The target is a peptidoglycan recognition protein family domain-containing protein from Streptomyces.

Target sequence: MTPLPRRTFLTALGAAASVAVAGPSPAAAATTAAAAAYTLLSRSQWGADESLRFAADGTERWPPAYSPVQTLTVHHTDDGSTDPDPAARVRAIYRNNAVNQKDPYGDMGYNYLIDENGRVYEGRWSGTDGTPAHDAAGRLVTGAHVQGYNSGNVGIALLGTLTNTPPSAAARATLVRLLADLATRHLIDPRGKVVYRNPVSGVSRAAPAIGGHRHWASTDCPGTLYTAMPALREEVAALMAG

Starting minibinder: MTKEELKKELSEEDPDFAKYLDADPSELDEEERKKFQEFQKALEKIYERVKKEGRLGDAEAVLREMRRLGFDFPPNN

Backbone model:
């Protein structure tokens, strides 16, 4: 009989501790492929100006609040920029969210961004412990990407305007890998539905575990990724299984 | 506007509201949560009033407290 069991390396909240095994394990094989998949640039690596998070008197404009992850939501930035440097575009979006837009947030609203080359950018500031988008306990820092439903809802934005154009192959592949990593970490069924509950307001509603902005609001965001969402969920599930 | 000044304005509306400025929303029971929702609406009203009166520094201070509590206000993307 084949108990080529795959060792589960899932640690929802931290670095997985691996046990070296002589033979194949289903759990080990399932988790190893997802862990090596993409580059993530920290706020300092893409050049975030942290002074934008503070008022003139030095107080923090948007202190972090944290909640367990319930859902993952995909956006496009629809920013219109043609700047060949994606990090410069991320910095521009950050400055707009933090300072220049109407009713500025005091930080980047998205938890993660993905550029056309398939690199991931840390978004919304989550403290100093080196855990992008999360506190040390694995709770998500609350962003601003879906009115009324931000707590525990991971916001992931692809750079560009995807209304009538699919994402680049590189961005699409990285999105699948990031979603698989988050779904594994947070024990999310990528094909599932949840009863989302905002832990602050108490509002609740049914929602897909992985969705687009359009699943929550009247918007075209995330463009072509909305109609591709069933296929995206299957790719994420396949990656988590392999 | 200081946090203590904001507590004073909240208490004028309902003597129970000032304590919710220091609350952890995740630890509220169901009865407290109903009152907390009324408190949230009171905070939003103060924000809108001071903003309408042109007191932009006060509006920013109220907004900062709402954000610290984790409220989705004002509207975002």
């Amino acid at each position: 009989m084949t108990p080529l069991p795959r060792r589960t390396f899932l640690t929802a909240l931290g670095a997985a501790a691996s046990v070296a095994v002589a033979g194949p394990s289903p759990a080990a094989a399932a988790t190893t492929a997802a862990a090596a998949a993409y580059t993530l640039l920290s706020r300092s690596q893409w050049g975030a100006d942290e002074s934008l998070r503070f008022a003139a008197d030095g107080t923090e404009r948007w202190p972090p609040a944290y909640s367990p992850v319930q859902t993952l939501t995909v956006h496009h930035t629809d920013d219109g920029s043609t700047d060949p440097d994606p990090a410069a575009r991320v910095r521009a979006i950050y400055r707009n969210n933090a300072v220049n837009q109407k009713d500025p947030y005091g930080d980047m609203g998205y938890n993660y961004l993905i550029d056309e080359n398939g690199r991931v950018y840390e978004g919304r500031w989550s403290g100093t412990d080196g855990t992008p988008a999360h506190d040390a306990a694995g709770r998500l820092v609350t962003g601003a990407h879906v009115q009324g439903y931000n707590s525990g809802n991971v916001g992931i934005a692809l750079l560009g305007t995807l209304t009538n154009t699919p994402p680049s192959a590189a961005a699409r592949a990285t999105l699948v890998r990031l979603l698989a990593d988050l779904a594994t970490r947070h024990l999310i069924d990528p094909r599932g539905k949840v009863v989302y509950r905002n832990p602050v307001s108490g509002v609740s509603r049914a929602a897909p575990a992985i969705g687009g902005h359009r699943h929550w609001a009247s918007t075209d965001c995330p463009g072509t990724l909305y109609t591709a969402m069933p296929a995206l969920r299957e790719e994420v599930a396949a990656l988590m299984a392999g | 506007m200081t946090k203590e000044e904001l507590k004073k304005e909240l208490s004028e509306e309902d003597p129970d509201f000032a304590k919710y400025l220091d609350a952890d929303p995740s630890e509220l029971d169901e009865e407290e949560r109903k009152k907390f929702q009324e408190f949230q609406k009171a905070l939003e009203k103060i924000y809108e009033r001071v903003k309408k009166e042109g007191r932009l520094g006060d509006a920013e201070a109220v907004l900062r407290e709402m954000r610290r509590l984790g409220f989705d206000f004002p509207p975002n993307n």

All structures and outcomes here are computed predictions, untested by experiment.

The first round pairs Arg33His with Phe71Met, and the design is predicted to bind far better. The starting binder has no reliable placement on the target. Now His33, in helix 3, hydrogen bonds to the backbone of target Pro199 and Val200, while Met71, in a binder loop, only grazes that valine. The histidine looks the likelier contributor, but the mutations are not tested separately. This variant becomes the template, the best design so far.

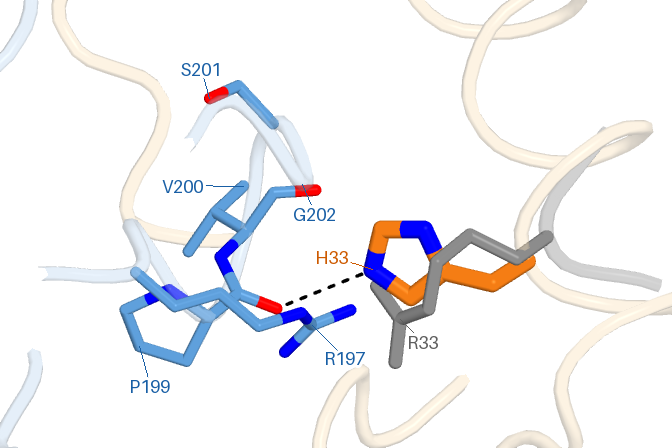
Arg33His, with the old side chain in gray, the new in orange, and target Arg197 and Pro199 through Gly202 in blue. In every panel, a dashed line is a polar contact in that particular model; a bond that most other predictions lack is treated as absent in the text.

Phe36Tyr, also in helix 3, is strongly disfavored by the calculation and is dropped. Either ring packs against target Val200, and binder His33 even gains a hydrogen bond to target Arg197, so the contacts do not explain the loss. The added hydroxyl may be costly to bury at a nonpolar contact.

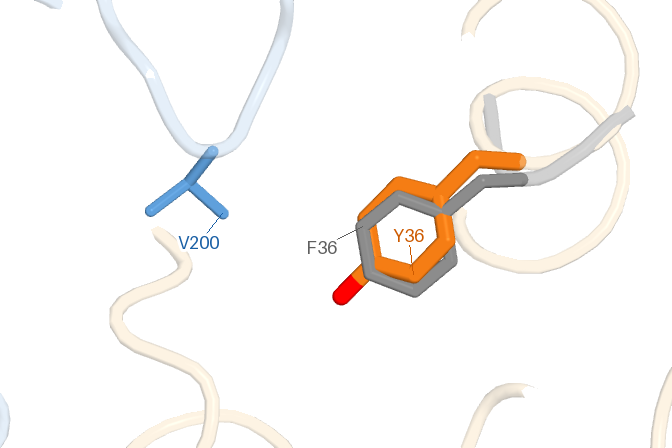
Phe36Tyr beside target Val200.

His33Tyr, Gly70Ala and Asp72Leu together are predicted to be very harmful, and the template stands. The binder can no longer be placed with confidence. In the template, the loop residue Asp72 rests against target Gln147 and Gly148 and hydrogen bonds to target Asn150 and the backbone of Gly148 and Tyr149. A leucine side chain cannot make such bonds, a plausible cause, although the larger residues at 33 and 70 may share the blame.

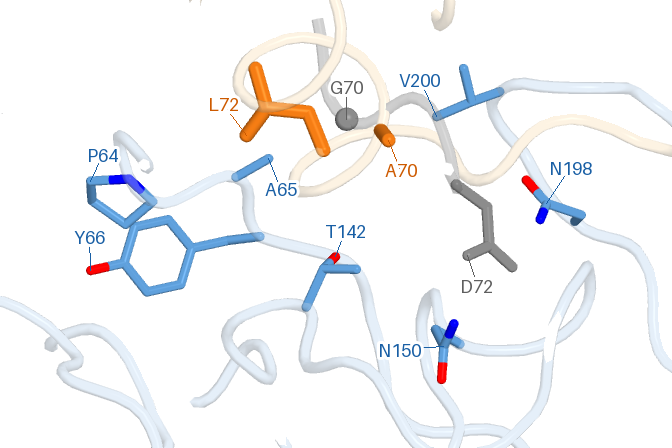
Asp72Leu and Gly70Ala, laid onto the template's pose, near target Ala65, Asn150 and Val200.

The next round combines His33Leu, Gln40Arg and Pro75Phe, which are predicted to impair binding and are not kept. Leu33 loses the histidine's bonds to the target backbone. In helix 3, Arg40 lies against target Val200 and Ser201 but lacks the glutamine's hydrogen bond to the Val200 backbone. The loop residue Phe75 adds packing on target Tyr105 and a backbone hydrogen bond to target Gln147, apparently too little to compensate.

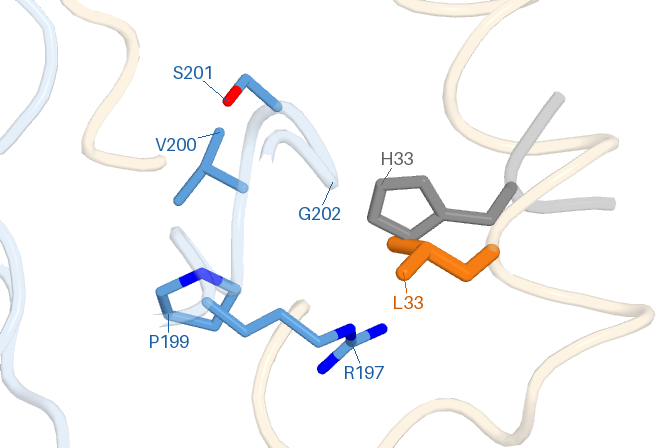
His33Leu beside target Arg197 and Pro199 through Gly202.

With Asp72Asn, Asn76Val and Asn77Leu in its terminal loop, the binder is predicted to bind far worse, so the template is unchanged. No dependable binding mode emerges. Asparagine keeps the shape of Asp72 but removes its charge, which may weaken its hydrogen bonding. Valine replaces an amide that bonds to the backbone of target Gln147, while Asn77 has little contact to lose. The individual effects cannot be separated.

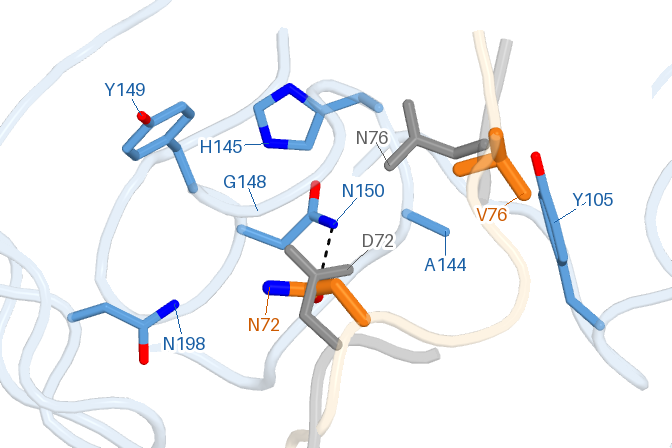
Asp72Asn and Asn76Val with target Tyr105, Ala144 and Gly148 through Asn150.

The calculation disfavors the combination of Gln40Asn, Arg64Trp and Asn76Gln, which is set aside. Asn40 still bonds to the backbone of target Val200, though binder His33 no longer does. In helix 4, Trp64 trades a hydrogen bond to target Thr59 for one to the target's Glu60 backbone and packing on Pro63. Gln76 stays against target Tyr105 and Ala144 but loses the bond to Gln147. The lost hydrogen bonds may outweigh the new contacts.

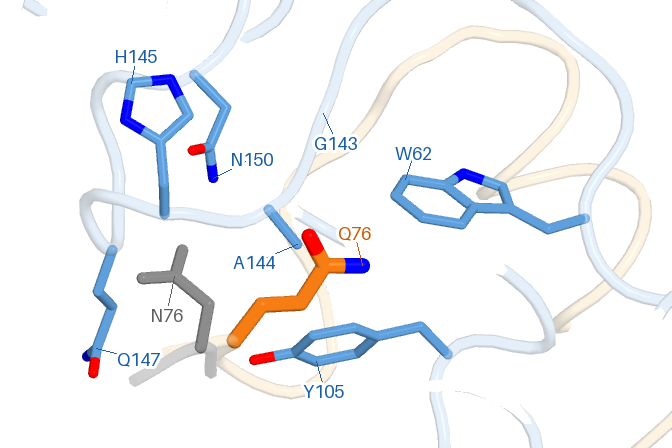
Asn76Gln near target Tyr105, Ala144 and Gln147.

Gln40Lys alone is predicted to impair binding severely and is discarded. The glutamine packs against target Val200 and bonds to its backbone, whereas the lysine variant finds no convincing position on the target. A positive charge may be unwelcome beside this target segment, which carries Arg197. That reading also fits the earlier variant containing Gln40Arg.

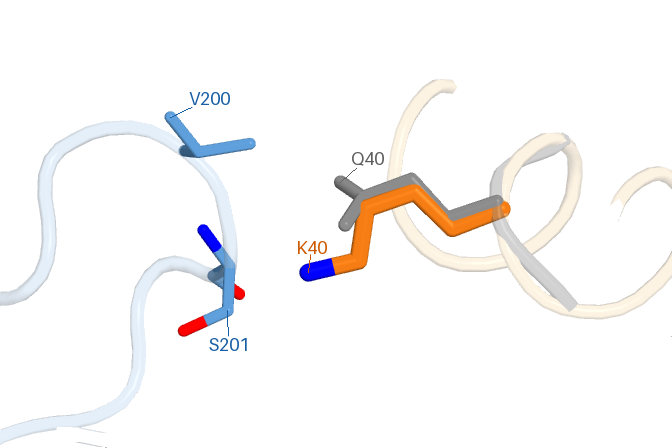
Gln40Lys, laid onto the template's pose, beside target Val200 and Ser201.

Arg64Val is predicted to be helpful. The arginine's hydrogen bond to target Thr59 gives way to packing against target Thr59, Arg61 and Pro63. A compact nonpolar side chain probably suits the carbon surfaces of this loop, and it removes a positive charge near the target's arginine. Val64 joins the template.

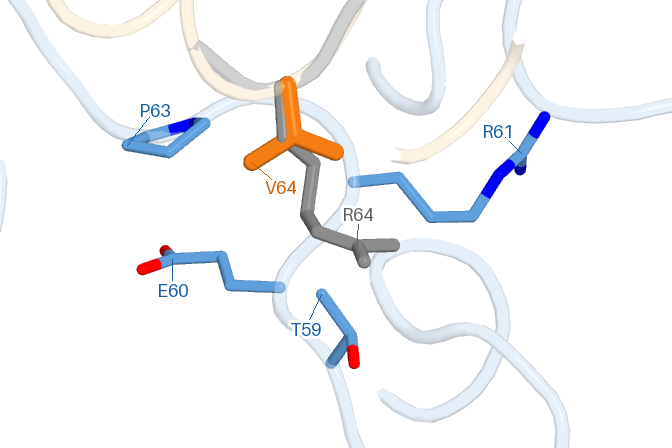
Arg64Val with target Thr59, Glu60, Arg61 and Pro63.

Pro25Thr, in a loop ahead of helix 3, is predicted to be very harmful, and the proline stays. Both residues lie against target Val200, so the contacts offer no explanation. Proline restricts the backbone and may hold this loop in a shape that fits the target.

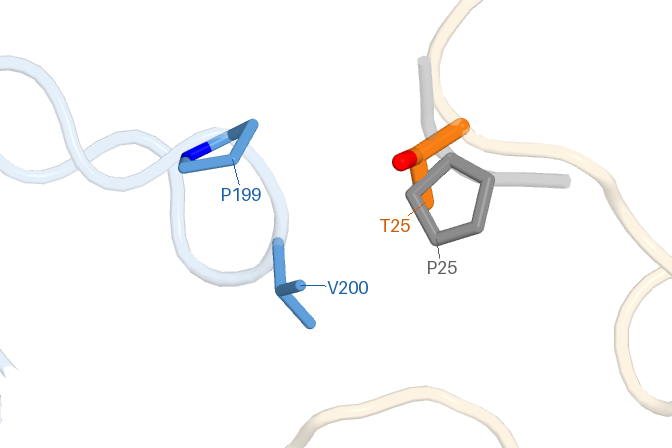
Pro25Thr beside target Pro199 and Val200.

A round joining Ser26Leu with Leu56Glu is strongly disfavored, and the pair is not adopted. Unlike the serine, Leu26 reaches from its loop to target Ser67 and Pro199. Elsewhere, binder Glu60 gains a salt bridge with target Arg61, and the terminal loop gains hydrogen bonds while losing some packing. Little of this suggests a penalty. Position 56 has no lasting target contact before or after, so the glutamate may instead unsettle the packing of helix 4 within the binder.

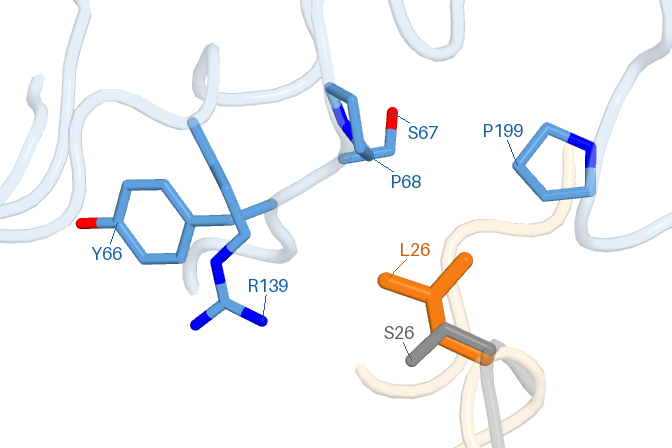
Ser26Leu near target Ser67, Pro68 and Pro199.

Gln40Ile is predicted to be harmless but brings no clear gain, so the template keeps glutamine. Isoleucine gives up the contacts with target Val200. Meanwhile, binder Gln37 shifts its hydrogen bond from the backbone of target Ser201 to that of Val200, binder His33 bonds to target Arg197, and binder Phe73 meets target Trp62. The Gln40 hydrogen bond thus seems replaceable.

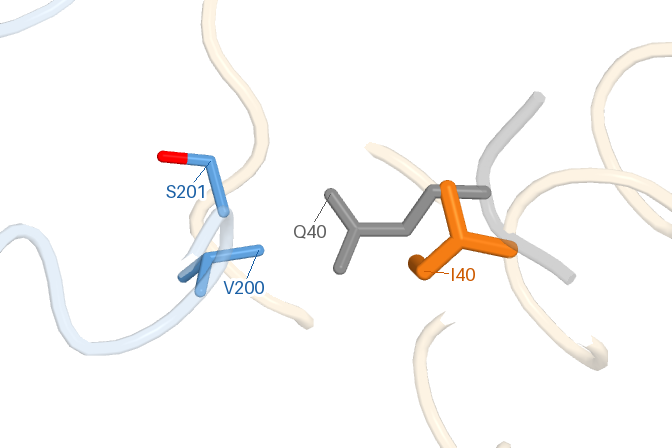
Gln40Ile beside target Val200 and Ser201.

Lys3Arg, Ser26Leu and Gln40Ile together are predicted to improve binding, and all enter the template. Leu26 nestles against target Ser67, Pro68 and Pro199, where serine makes no steady contact. Binder Gln37 again bonds to target Val200, and binder Glu60 pairs with target Arg61. Neither Ile40 nor Arg3, in helix 1, engages the target. The leucine's packing is the likeliest source of the gain, though no variant isolates it, and its presence here casts more suspicion on Leu56Glu in the earlier pairing.

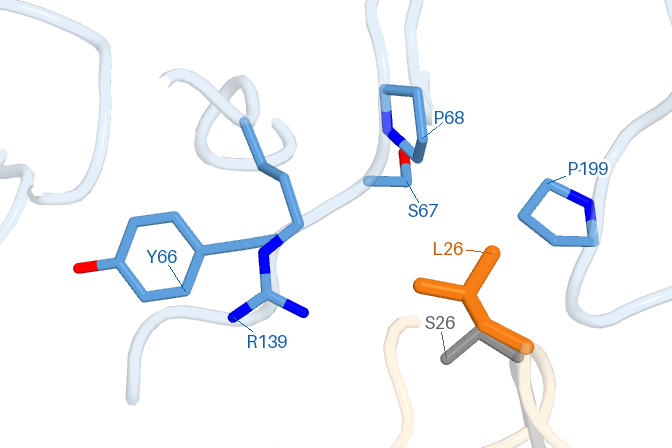
Ser26Leu with target Tyr66, Ser67, Pro68, Arg139 and Pro199.

Val50Tyr, in helix 3, leaves predicted binding about the same and is not carried forward. Neither side chain makes sustained contact with the target. The salt bridge from binder Glu60 to target Arg61 disappears, which suggests that it contributes little.

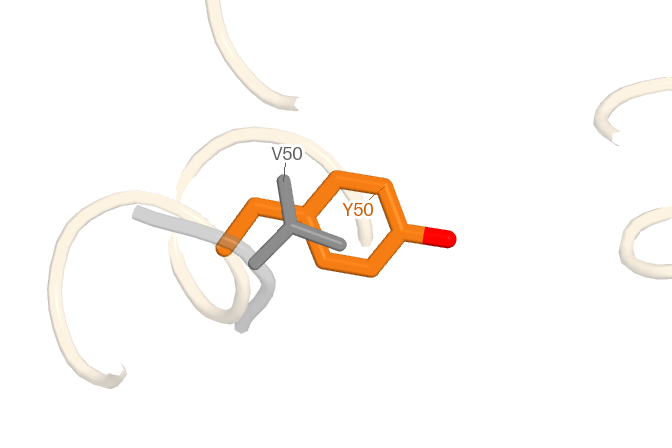
Val50Tyr, with no target residue close enough to be drawn.

The His33Val variant is predicted to bind worse, so histidine remains. In the template, His33 hydrogen bonds to target Arg197 and the backbone of Pro199. Valine, shorter and nonpolar, merely brushes the arginine, and binder Gln37 also loses its bond to target Val200. This single mutation supports a role for the histidine's polar ring.

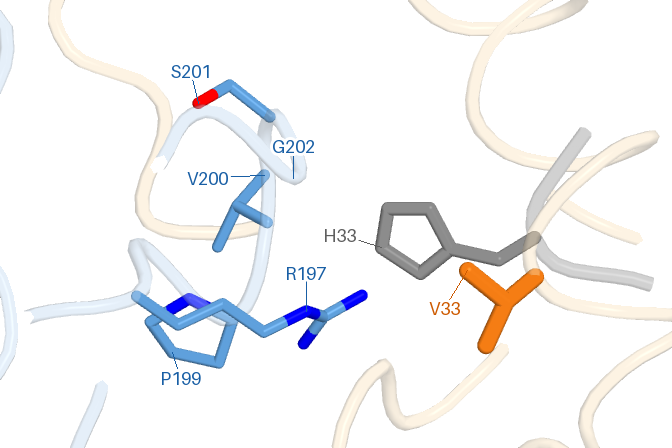
His33Val beside target Arg197 and Pro199 through Gly202.

His33Phe with Asp72Thr is strongly disfavored by the calculation, and the template is retained. The binder settles in a different pose, with Phe33 against target Ser204, Arg205 and Ala206 and Thr72 scarcely reaching target Val194. Both positions lose their hydrogen bonds, which probably help to set the binder's orientation.

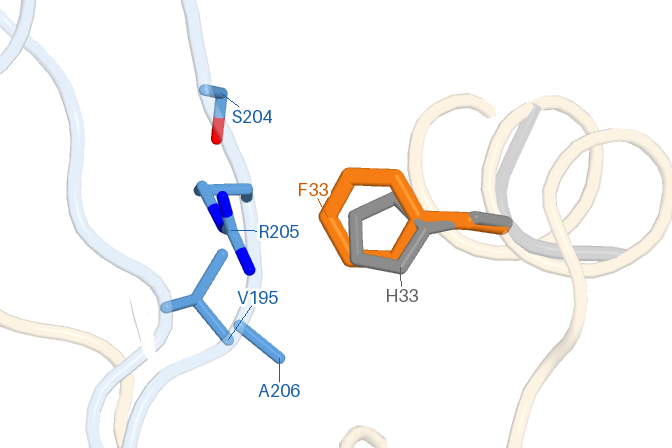
His33Phe, with the old binder laid onto the new pose, near target Val195, Ser204, Arg205 and Ala206.

Gln37His and Asn76Leu are predicted to impair binding greatly and are left out. Gln37 bonds to the backbone of target Val200 and packs against Ser201, whereas His37 bonds to the Ser201 backbone. Leu76 keeps the contact with target Tyr105 and adds Ala144, while binder Glu60 loses its salt bridge. These modest shifts do not readily explain so large a loss, and neither mutation can be singled out.

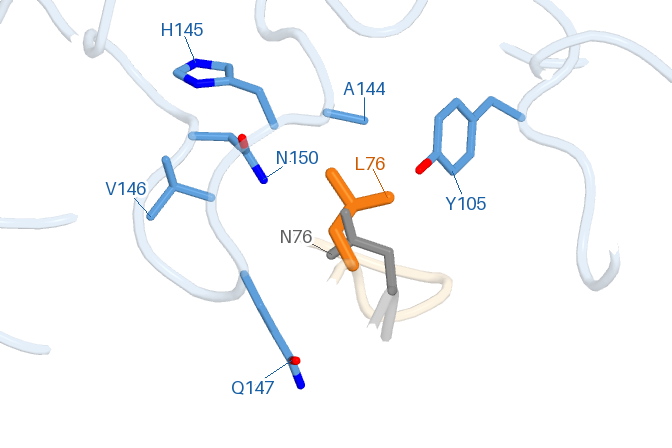
Asn76Leu near target Tyr105, Ala144 and Gln147.

The best design overall carries Lys3Arg, Ser26Leu, Arg33His, Gln40Ile, Arg64Val and Phe71Met. It has a confidently modelled interface and is predicted to bind far better than the start.

Final sequence: MTREELKKELSEEDPDFAKYLDADPLELDEEEHKKFQEFIKALEKIYERVKKEGRLGDAEAVLVEMRRLGMDFPPNN

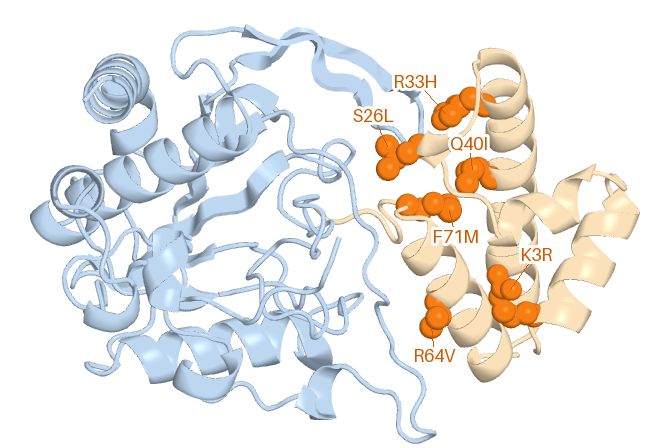
The whole final complex, with the target pale blue, the binder pale orange and side chains that differ from the start as orange spheres.

The predictions favor a binder that offers hydrogen bonds to the backbone of this target's loops, with nonpolar packing close by. Histidine at binder position 33 and glutamine at 37 engage the target segment from Arg197 to Ser201, while Pro25 and Phe36 cover its Val200. Aspartate at 72 bonds to target Gly148 through Asn150, and every variant replacing it fares far worse, though always alongside other mutations. A small hydrophobic residue suits position 64, against target Thr59, Arg61 and Pro63, and leucine appears to suit 26, beside target Pro68 and Pro199. Binder Arg67, never varied, bonds to the backbone of target Arg61 and Pro104 and joins binder Asn76 in packing on target Tyr105.

The calculation disfavors lysine at 40, tyrosine at 36, threonine at 25 and nonpolar residues at 33, and possibly a charge at 56. A substitution that preserves a contact can still be costly, as positions 25 and 36 show, whereas isoleucine at 40 and tyrosine at 50, both clear of the target, are tolerated.